# Antibody Fv changes against an RNA-binding S4 domain-containing protein

The target is an RNA-binding S4 domain-containing protein from Hyphomicrobiales.

Target sequence: MAAARPEEASPDRARLDVWLWRARVVKTRALAARLAESGHVRVNGRRTTAPGRGVRTGDVLTIALESTVRVLRVADLGARRGPPSEARGLFVELGAAAPLN

Starting Fv, numbered sequentially along each chain: VH: QVQLVQSGAEVKKPGESLKISCKGSGYSSTDKYVGWVRQKPGKGLEWVGIIDTDESKTRYSPSFQGLVTFSADKSSSTAYLQWSSLQASDTAIYYCARSTDSYPPSGLGVWGQGTTVTVSS VL: QSVLTQPPSASGTPGQRVTISCSGGSSNIGLAGVNWYQQLPATAPKLLIYNDDERPSGVSDRFSGSKSGTSASLAISGLQSVDEADYFCAAFDVSLNAYLFGGGTKLTVL

In silico complex, binder last:
Amino acid sequence: MAAARPEEASPDRARLDVWLWRARVVKTRALAARLAESGHVRVNGRRTTAPGRGVRTGDVLTIALESTVRVLRVADLGARRGPPSEARGLFVELGAAAPLN
Amino acid sequence: QVQLVQSGAEVKKPGESLKISCKGSGYSSTDKYVGWVRQKPGKGLEWVGIIDTDESKTRYSPSFQGLVTFSADKSSSTAYLQWSSLQASDTAIYYCARSTDSYPPSGLGVWGQGTTVTVSS
Amino acid sequence: QSVLTQPPSASGTPGQRVTISCSGGSSNIGLAGVNWYQQLPATAPKLLIYNDDERPSGVSDRFSGSKSGTSASLAISGLQSVDEADYFCAAFDVSLNAYLFGGGTKLTVL
């Protein structure tokens, strides 16, 4: 028996690529989409290739960048790409691999 | 195509220095990282660390921090692993391997043949 | 002592399916991709599986990888005597800032 899903309300979810861009993980929306499409993002430990995958407050993202890995918990979905101080409020950094020295 | 050729076996005494090499077919923008892996006799694989051969930036495993030094010569496509003062516990086979990033979702796809280092008094 | 735990040995008969487990934690397998390496006697390791379940070109589809939570598994179907080797899982650990290898599993083909 298929479980009924709660109705997807857009206010409680953001697209992965939009959120990455709002959070200033990458400089552009296009780079955010490419990062997700290439399989470099895991949501709650599960790899995704869908830039439009919904993310919610509380989700844990593992973000594999060329020289580092970041682990961010989504704290706020945000409404726009604001200044860096606003972007830092969108997540809690749970861990990061140190960049090379 | 991409091949890693490591320098020959070494027999050393405790306290001596050593520099071993890993020569590749070239450093590319997609495959510029060289990782180093130790395997003691009869034991498993241990991560030593990794070097970005373009920028000579490094990351060492905590177990090896301060014990070894990585370097690279981009003009000769060669990476190096060196010790300033060998100990008997450094006796092992040392592998180099290439990676497209400094962490491993792609893994270590190309391996050298290994350099056997024996340190005994 | 390895953070990634593998059984020290496994065995199977030709033609059968064998699985090799790798148990890790929330800072490594739970967050990062899992790689598997095959080491035939007296040879360098060879990448067998990367990114949890992908095979490099030239690796038989008899080998497959999977991951659930903080554990990973390598499956070998249609077991052959040439599969007799040591198998290592590996994953990056964000807390340790290090690439970890499992302790290895010696596979015997009976």
């Amino acid at each position: 028996m298929a479980a009924a899903r709660p109705e997807e309300a857009s206010p409680d979810r953001a697209r992965l690529d939009v959120w990455l861009w709002r959070a200033r993980v990458v400089k552009t929306r296009a780079l955010a989409a490419r990062l997700a499409e290439s399989g470099h993002v895991r949501v709650n430990g599960r790899r995704t290739t869908a830039p439009g995958r919904g993310v919610r407050t509380g989700d844990v993202l593992t973000i594999a960048l060329e020289s580092t890995v970041r682990v961010l918990r989504v704290a706020d979905l945000g409404a726009r790409r604001g200044p860096p101080s606003e972007a830092r409020g969108l997540f809690v950094e749970l861990g990061a691999a140190a960049p090379l020295n | 195509q991409v091949q890693l050729v490591q320098s020959g076996a070494e027999v050393k005494k405790p306290g001596e220095s050593l520099k071993i090499s890993c020569k590749g077919s070239g450093y590319s923008s997609t495959d510029k990282y060289v990782g180093w892996v130790r395997q003691k006799p009869g034991k498993g694989l241990e991560w030593v660390g990794i070097i970005d051969t373009d920028e000579s930036k490094t990351r060492y495993s905590p177990s090896f921090q301060g014990l070894v030094t990585f370097s690279a010569d981009k003009s000769s496509s060669t990476a190096y692993l060196q010790w300033s003062s060998l100990q008997a516990s450094d006796t092992a086979i040392y592998y180099c391997a290439r990676s497209t990033d400094s962490y491993p979702p792609s893994g270590l796809g190309v391996w050298g043949q290994g350099t056997t280092v024996t340190v005994s008094s | 002592q390895s953070v990634l735990t593998q059984p020290p040995s496994a065995s199977g008969t030709p033609g059968q399916r064998v699985t090799i487990s790798c148990s890790g934690g929330s800072s490594n397998i739970g967050l990062a991709g899992v790689n598997w390496y095959q080491q035939l006697p007296a040879t360098a390791p060879k990448l067998l599986i990367y990114n949890d379940d992908e095979r490099p070109s030239g690796v038989s589809d008899r080998f497959s990888g999977s991951k659930s939570g903080t554990s990973a598994s390598l499956a070998i179907s249609g077991l052959q005597s040439v599969d007799e080797a040591d198998y290592f899982c590996a994953a990056f650990d964000v807390s340790l800032n290090a690439y970890l290898f499992g302790g290895g599993t010696k596979l015997t083909v009976l």

All structures and binding effects here are computed, and none has been tested experimentally.

## VH Tyr33 to Trp, Tyr103 to Phe; VL Asn51 to Gly, Asp53 to Asn

Against the parent sequence, here the starting Fv, this mutant loses on predicted affinity. In the parent, VH Tyr33 packs against target Leu100, and VH Tyr103 against target Ala64 and Val69. VL Asn51 hydrogen-bonds to target Arg42, and VL Asp53 pairs with target Arg47. Losing these polar groups may hurt, but the mutant has no reliable pose to inspect.

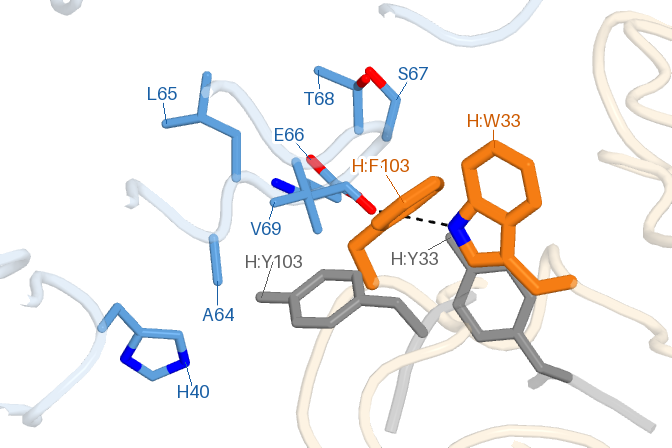
VH Tyr103 to Phe and Tyr33 to Trp near target Ala64 and Val69, with old side chains gray, new ones orange and target residues blue. The close-ups each come from a single predicted structure, whose polar contacts are dashed; the description keeps to bonds found in a majority of the models.

## VL Leu31 to Glu, Asn97 to Ile

We'd expect this mutant to bind more weakly than the parent sequence. Its placement is uncertain, but the chemistry looks mismatched. VL Glu31 brings charge where leucine covers target Val71, and VL Ile97 lacks asparagine's amide for bonding to the target Ala98 backbone.

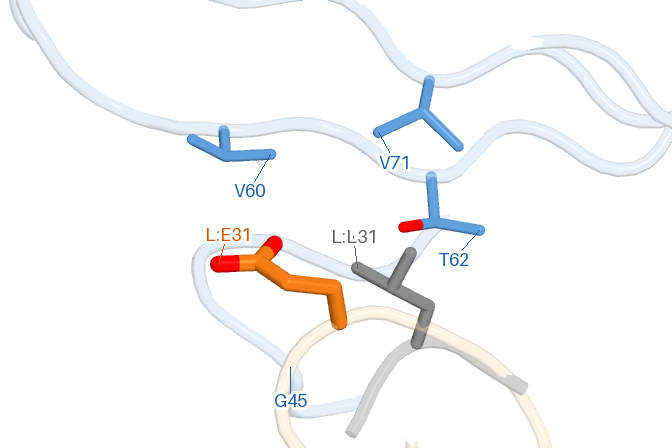
VL Leu31 to Glu near target Thr62 and Val71.

## VH Ser102 to Gly, Tyr103 to Ile; VL Asp52 to Ala, Asp53 to Ala

These changes likely make a poorer binder than the parent sequence. The alanines remove salt bridges to target Arg42 and Arg47, while the VH changes shrink side chains touching target Leu100, Ala64 and Val69. Without a dependable model, the costs cannot be separated.

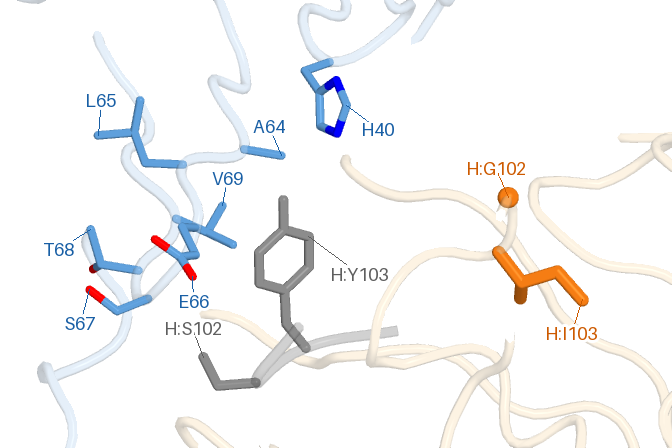
VH Tyr103 to Ile and Ser102 to Gly near target Ala64 and Val69.

## VH Pro104 to Phe; VL Gly33 to Trp

For this pair, the model expects binding to rise sharply. VH Pro104, in CDR-H3, has no stable contact. Phenylalanine lies against target Ser67, Thr68 and Val69 and forms a backbone hydrogen bond with target Leu65, plausibly helped by the backbone NH that proline lacks.

VL Trp33 covers target Arg42, Ala64 and Val69, where glycine only grazes Arg42. VH Asp101 also gains a hydrogen bond to target His40. Both changes are carried forward.

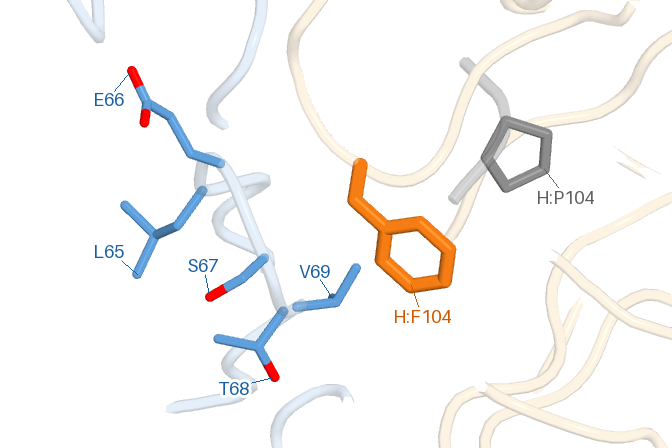
VH Pro104 to Phe beside target Leu65 through Val69.

## VH Pro105 to Tyr; VL Asp52 to Gln

Against the new parent sequence, this mutant loses heavily on predicted affinity and has no trustworthy pose. VL Gln52 cannot keep the salt bridge to target Arg42. VH Pro105 has no stable contact, so tyrosine might instead disturb the loop's shape.

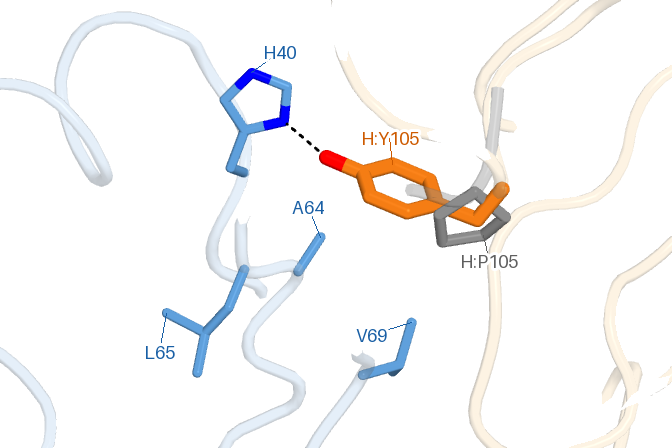
VH Pro105 to Tyr near target His40, Ala64 and Val69.

## VH Lys32 to His, Phe104 to Val

We'd expect weaker binding than the parent sequence's. VH His32 gives up lysine's salt bridge to target Glu66. VH Val104 leaves the target's Leu65 to Val69 stretch for target Arg34, and VL Leu31 loses its backbone bond to target Thr62. New contacts with target Glu66 and Ser67 apparently fail to compensate.

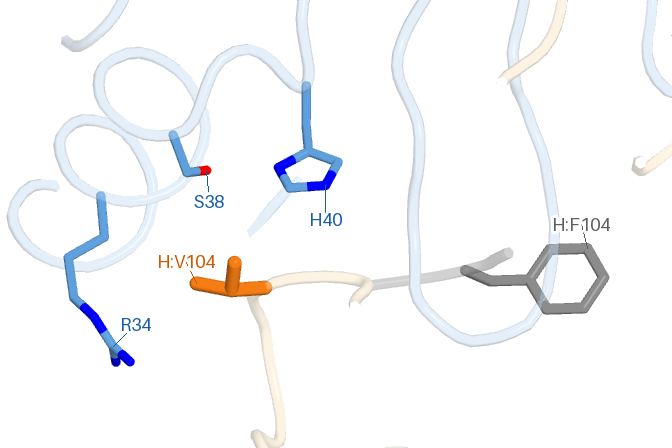
VH Phe104 to Val with target Arg34, Ser38 and His40.

## VH Lys32 to Gln, Thr58 to Ser, Tyr103 to Lys, Phe104 to Tyr

This is likely a much poorer binder than the parent sequence. VH Ser58 keeps the backbone bond to target Asn101, but VH Gln32 loses the salt bridge and the pose shifts. VH Lys103 leaves tyrosine's site on target Leu35, His40 and Leu65 for the like-charged target Arg34. VH Tyr104 moves to target Ser38 and His40.

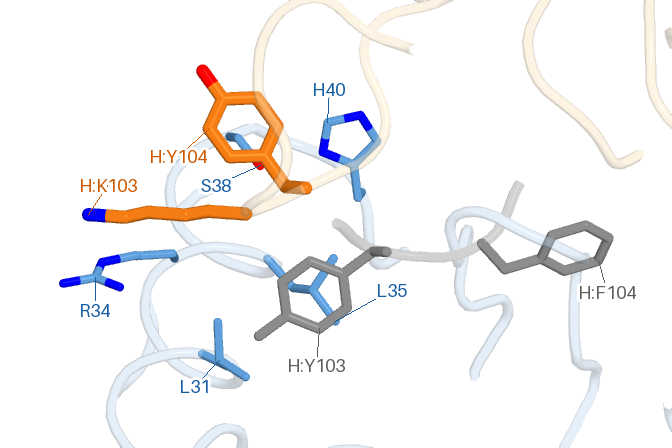
VH Phe104 to Tyr and Tyr103 to Lys with target Arg34, Ser38 and His40.

## VH Tyr103 to Asp, Phe104 to Tyr

The model expects binding to fall steeply and finds no convincing pose. VH Asp103 replaces a ring resting on target Leu35, His40 and Leu65 with a short, charged group, probably a poor fit for that partly nonpolar surface. The added hydroxyl on VH Tyr104 may also contribute.

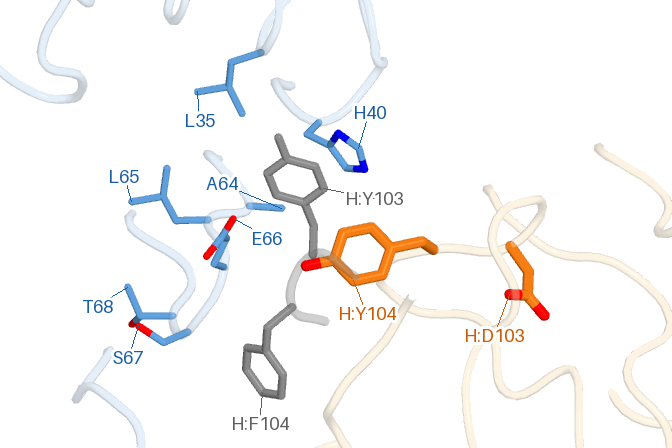
VH Phe104 to Tyr and Tyr103 to Asp near target Leu35, His40 and Leu65.

## VH Asp52 to Glu, Lys57 to Leu, Phe104 to Trp; VL Val94 to Asp

Against the parent sequence, this mutant loses by a wide margin on predicted affinity. VH Asp52 only brushes target Leu100, whereas VH Lys57 packs against target Leu100 and Asn101. VL Asp94 puts charge where valine meets target Val71, and VH Trp104 may be too bulky. The unresolved pose leaves these explanations tentative.

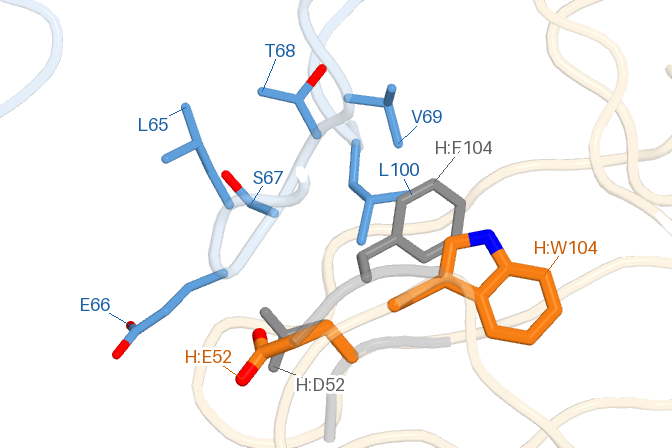
VH Phe104 to Trp and Asp52 to Glu with target Leu65 through Val69 and Leu100.

## VH Ser56 to Arg, Ser102 to Gly

We'd expect far weaker binding than the parent sequence's. These serines only skim target Asn101 and Glu66, respectively, and the mutant cannot be placed reliably. The contacts do not explain the drop.

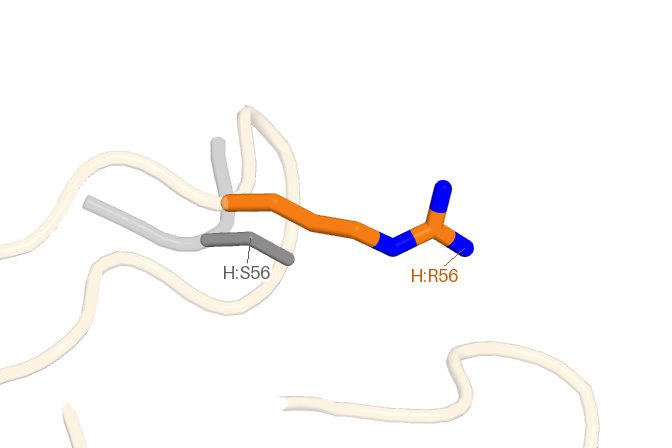
VH Ser56 to Arg, with no target residue near enough to draw.

## VH Phe104 to Leu; VL Trp33 to Gly

This pair likely makes a poorer binder than the parent sequence. VH Leu104 holds no stable contact, and VL Gly33 gives up tryptophan's packing. The links from VH Lys32 to target Glu66 and from VH Asp101 to target His40 also disappear.

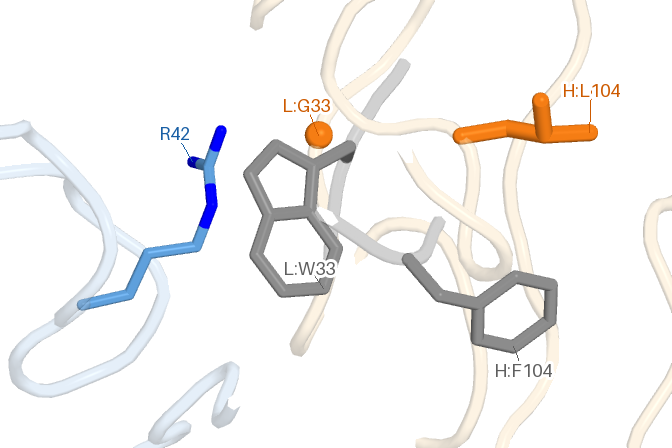
VH Phe104 to Leu and VL Trp33 to Gly with target Arg42.

## VL Ala32 to Met, Trp33 to Gly

The model expects binding to rise. VL Ala32 only grazes target Arg42, whereas the longer methionine reaches target Val69, one of tryptophan's former partners. VL Leu31, Phe92 and Val94 gain packing with target Val71, Ala97 and Ala96, respectively.

Tryptophan therefore looks dispensable, at least with methionine next door, hinting that VH Phe104 matters more. This mutant becomes the parent sequence.

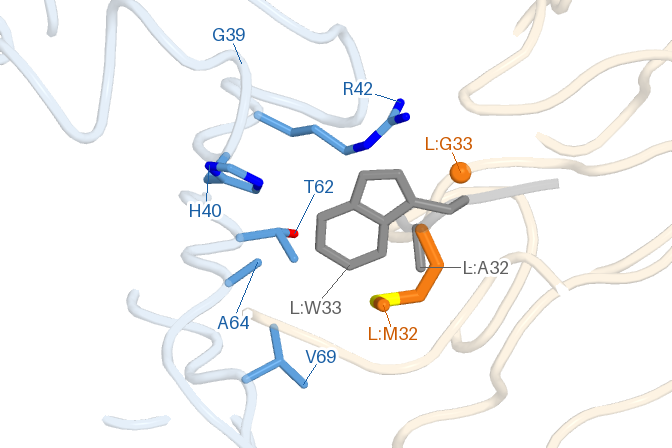
VL Trp33 to Gly and Ala32 to Met near target Arg42, Ala64 and Val69.

## VH Arg59 to Ser, Ser102 to Gly, Phe104 to Leu; VL Gly30 to Leu

Against the parent sequence, this mutant loses substantially on predicted affinity. VH Ser59 drops arginine's hydrogen bond to the target Ala98 backbone and most of its contact with target Leu100. VH Leu104 makes only glancing contacts, where phenylalanine packs against target Thr68, Val69 and Ala97. VH Gly102 and VL Leu30 add no firm contact.

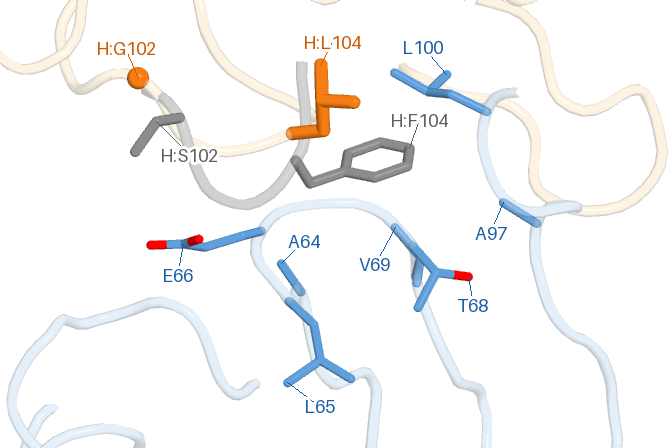
VH Phe104 to Leu and Ser102 to Gly near target Thr68, Val69 and Ala97.

## VH Tyr103 to Met, Phe104 to Leu

We'd expect much weaker binding than the parent sequence's. VH Met103 trades tyrosine's contacts with target Leu35, His40, Leu65 and Glu66 for target Ser67 and Thr68, while VH Leu104 disengages. Flexible aliphatic side chains seem to seat this loop less well than rings.

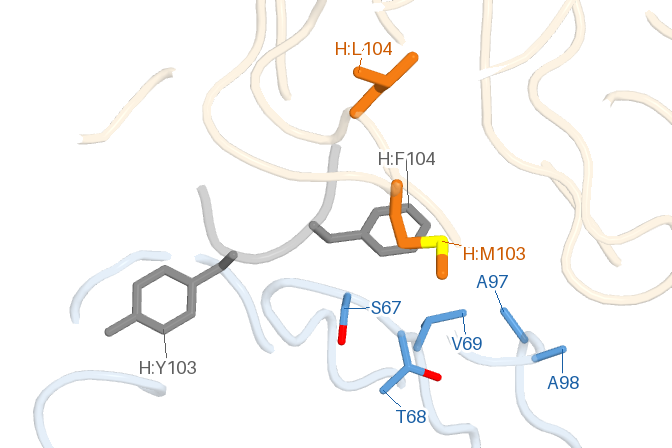
VH Tyr103 to Met and Phe104 to Leu near target Ser67, Thr68 and Val69.

## VH Ser28 to Thr, Tyr103 to His, Pro105 to Thr; VL Leu31 to Ile

This is likely a better binder than the parent sequence. VH His103 keeps a ring, now packed against target Ala64 and hydrogen-bonded to the target Leu65 backbone. VH Ile50 and Phe104 gain contact with target Leu100, although VL Met32 leaves target Val69.

VL Ile31 preserves leucine's contacts, VH Thr105 brushes target Val69, and VH Thr28 has no stable contact. No single change can be credited, and all four are carried forward.

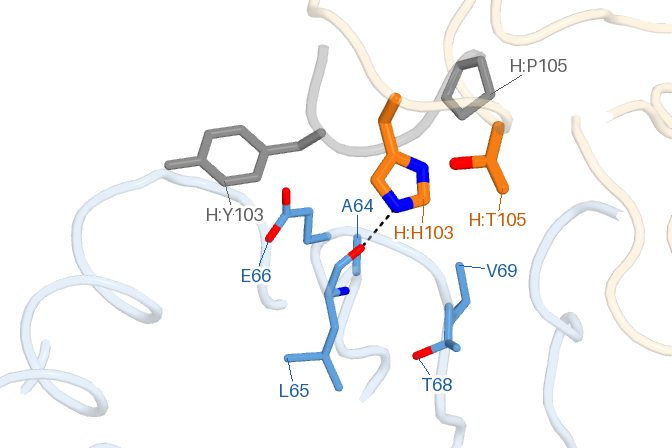
VH Tyr103 to His and Pro105 to Thr near target Ala64, Leu65 and Val69.

## VH Ser99 to Leu; VL Phe92 to Tyr

The model expects binding to rise. Neither side chain at VH 99 steadily touches the target, and VL Tyr92 touches target Ala97 less than phenylalanine does. The benefit may be indirect: VH Asp101 regains its bond to target His40, and VL Val94 and Asn97 gain packing with target Ala97 and Ala98, though other contacts are lost. Both changes are kept.

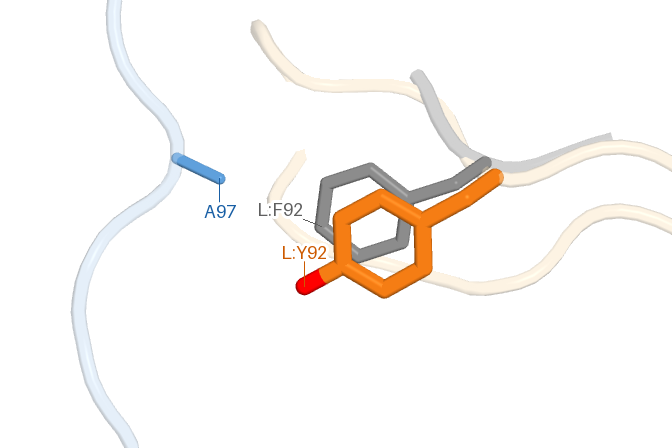
VL Phe92 to Tyr beside target Ala97.

## Resulting sequence

That last mutant is the best overall, with a confidently modeled interface and far stronger predicted binding than the starting Fv.

Its sequence: VH: QVQLVQSGAEVKKPGESLKISCKGSGYTSTDKYVGWVRQKPGKGLEWVGIIDTDESKTRYSPSFQGLVTFSADKSSSTAYLQWSSLQASDTAIYYCARLTDSHFTSGLGVWGQGTTVTVSS VL: QSVLTQPPSASGTPGQRVTISCSGGSSNIGIMGVNWYQQLPATAPKLLIYNDDERPSGVSDRFSGSKSGTSASLAISGLQSVDEADYFCAAYDVSLNAYLFGGGTKLTVL

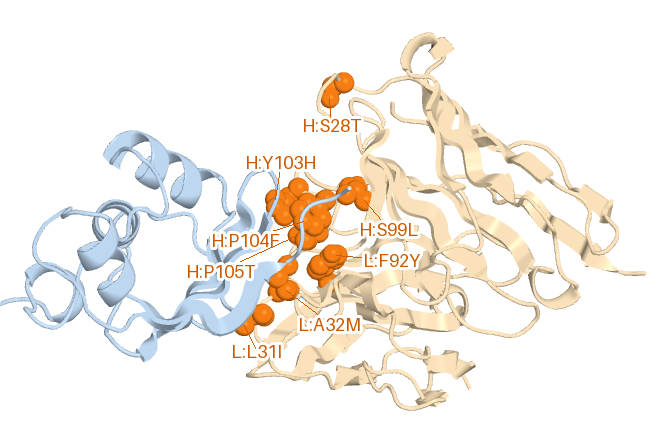
The whole complex, with the target pale blue, the Fv pale orange and side chains that differ from the start as orange spheres.

## What the target wants from a binder

The predictions favor rings at the CDR-H3 tip, against the target's Ala64 to Thr68 stretch: histidine or tyrosine at VH 103 and phenylalanine at VH 104. Every mutant replacing that phenylalanine with valine, leucine, tyrosine or tryptophan is predicted to bind worse, though always alongside other changes. VH Asp101 adds a hydrogen bond to target His40.

Target Val71 favors branched nonpolar side chains at VL 31 and 94. Target Arg42 and Arg47 favor the acids VL Asp52 and Glu54. Target Leu100 is packed by VH Tyr33, Ile50, Lys57 and Phe104, while VH Thr58, VH Arg59 and VL Asn97 hydrogen-bond to the surrounding target backbone.

On these predictions, avoid charge at VH 103, VL 31 and VL 94, neutralizing VL Asp52, and glycine at VH 102. Each warning rests on combined changes.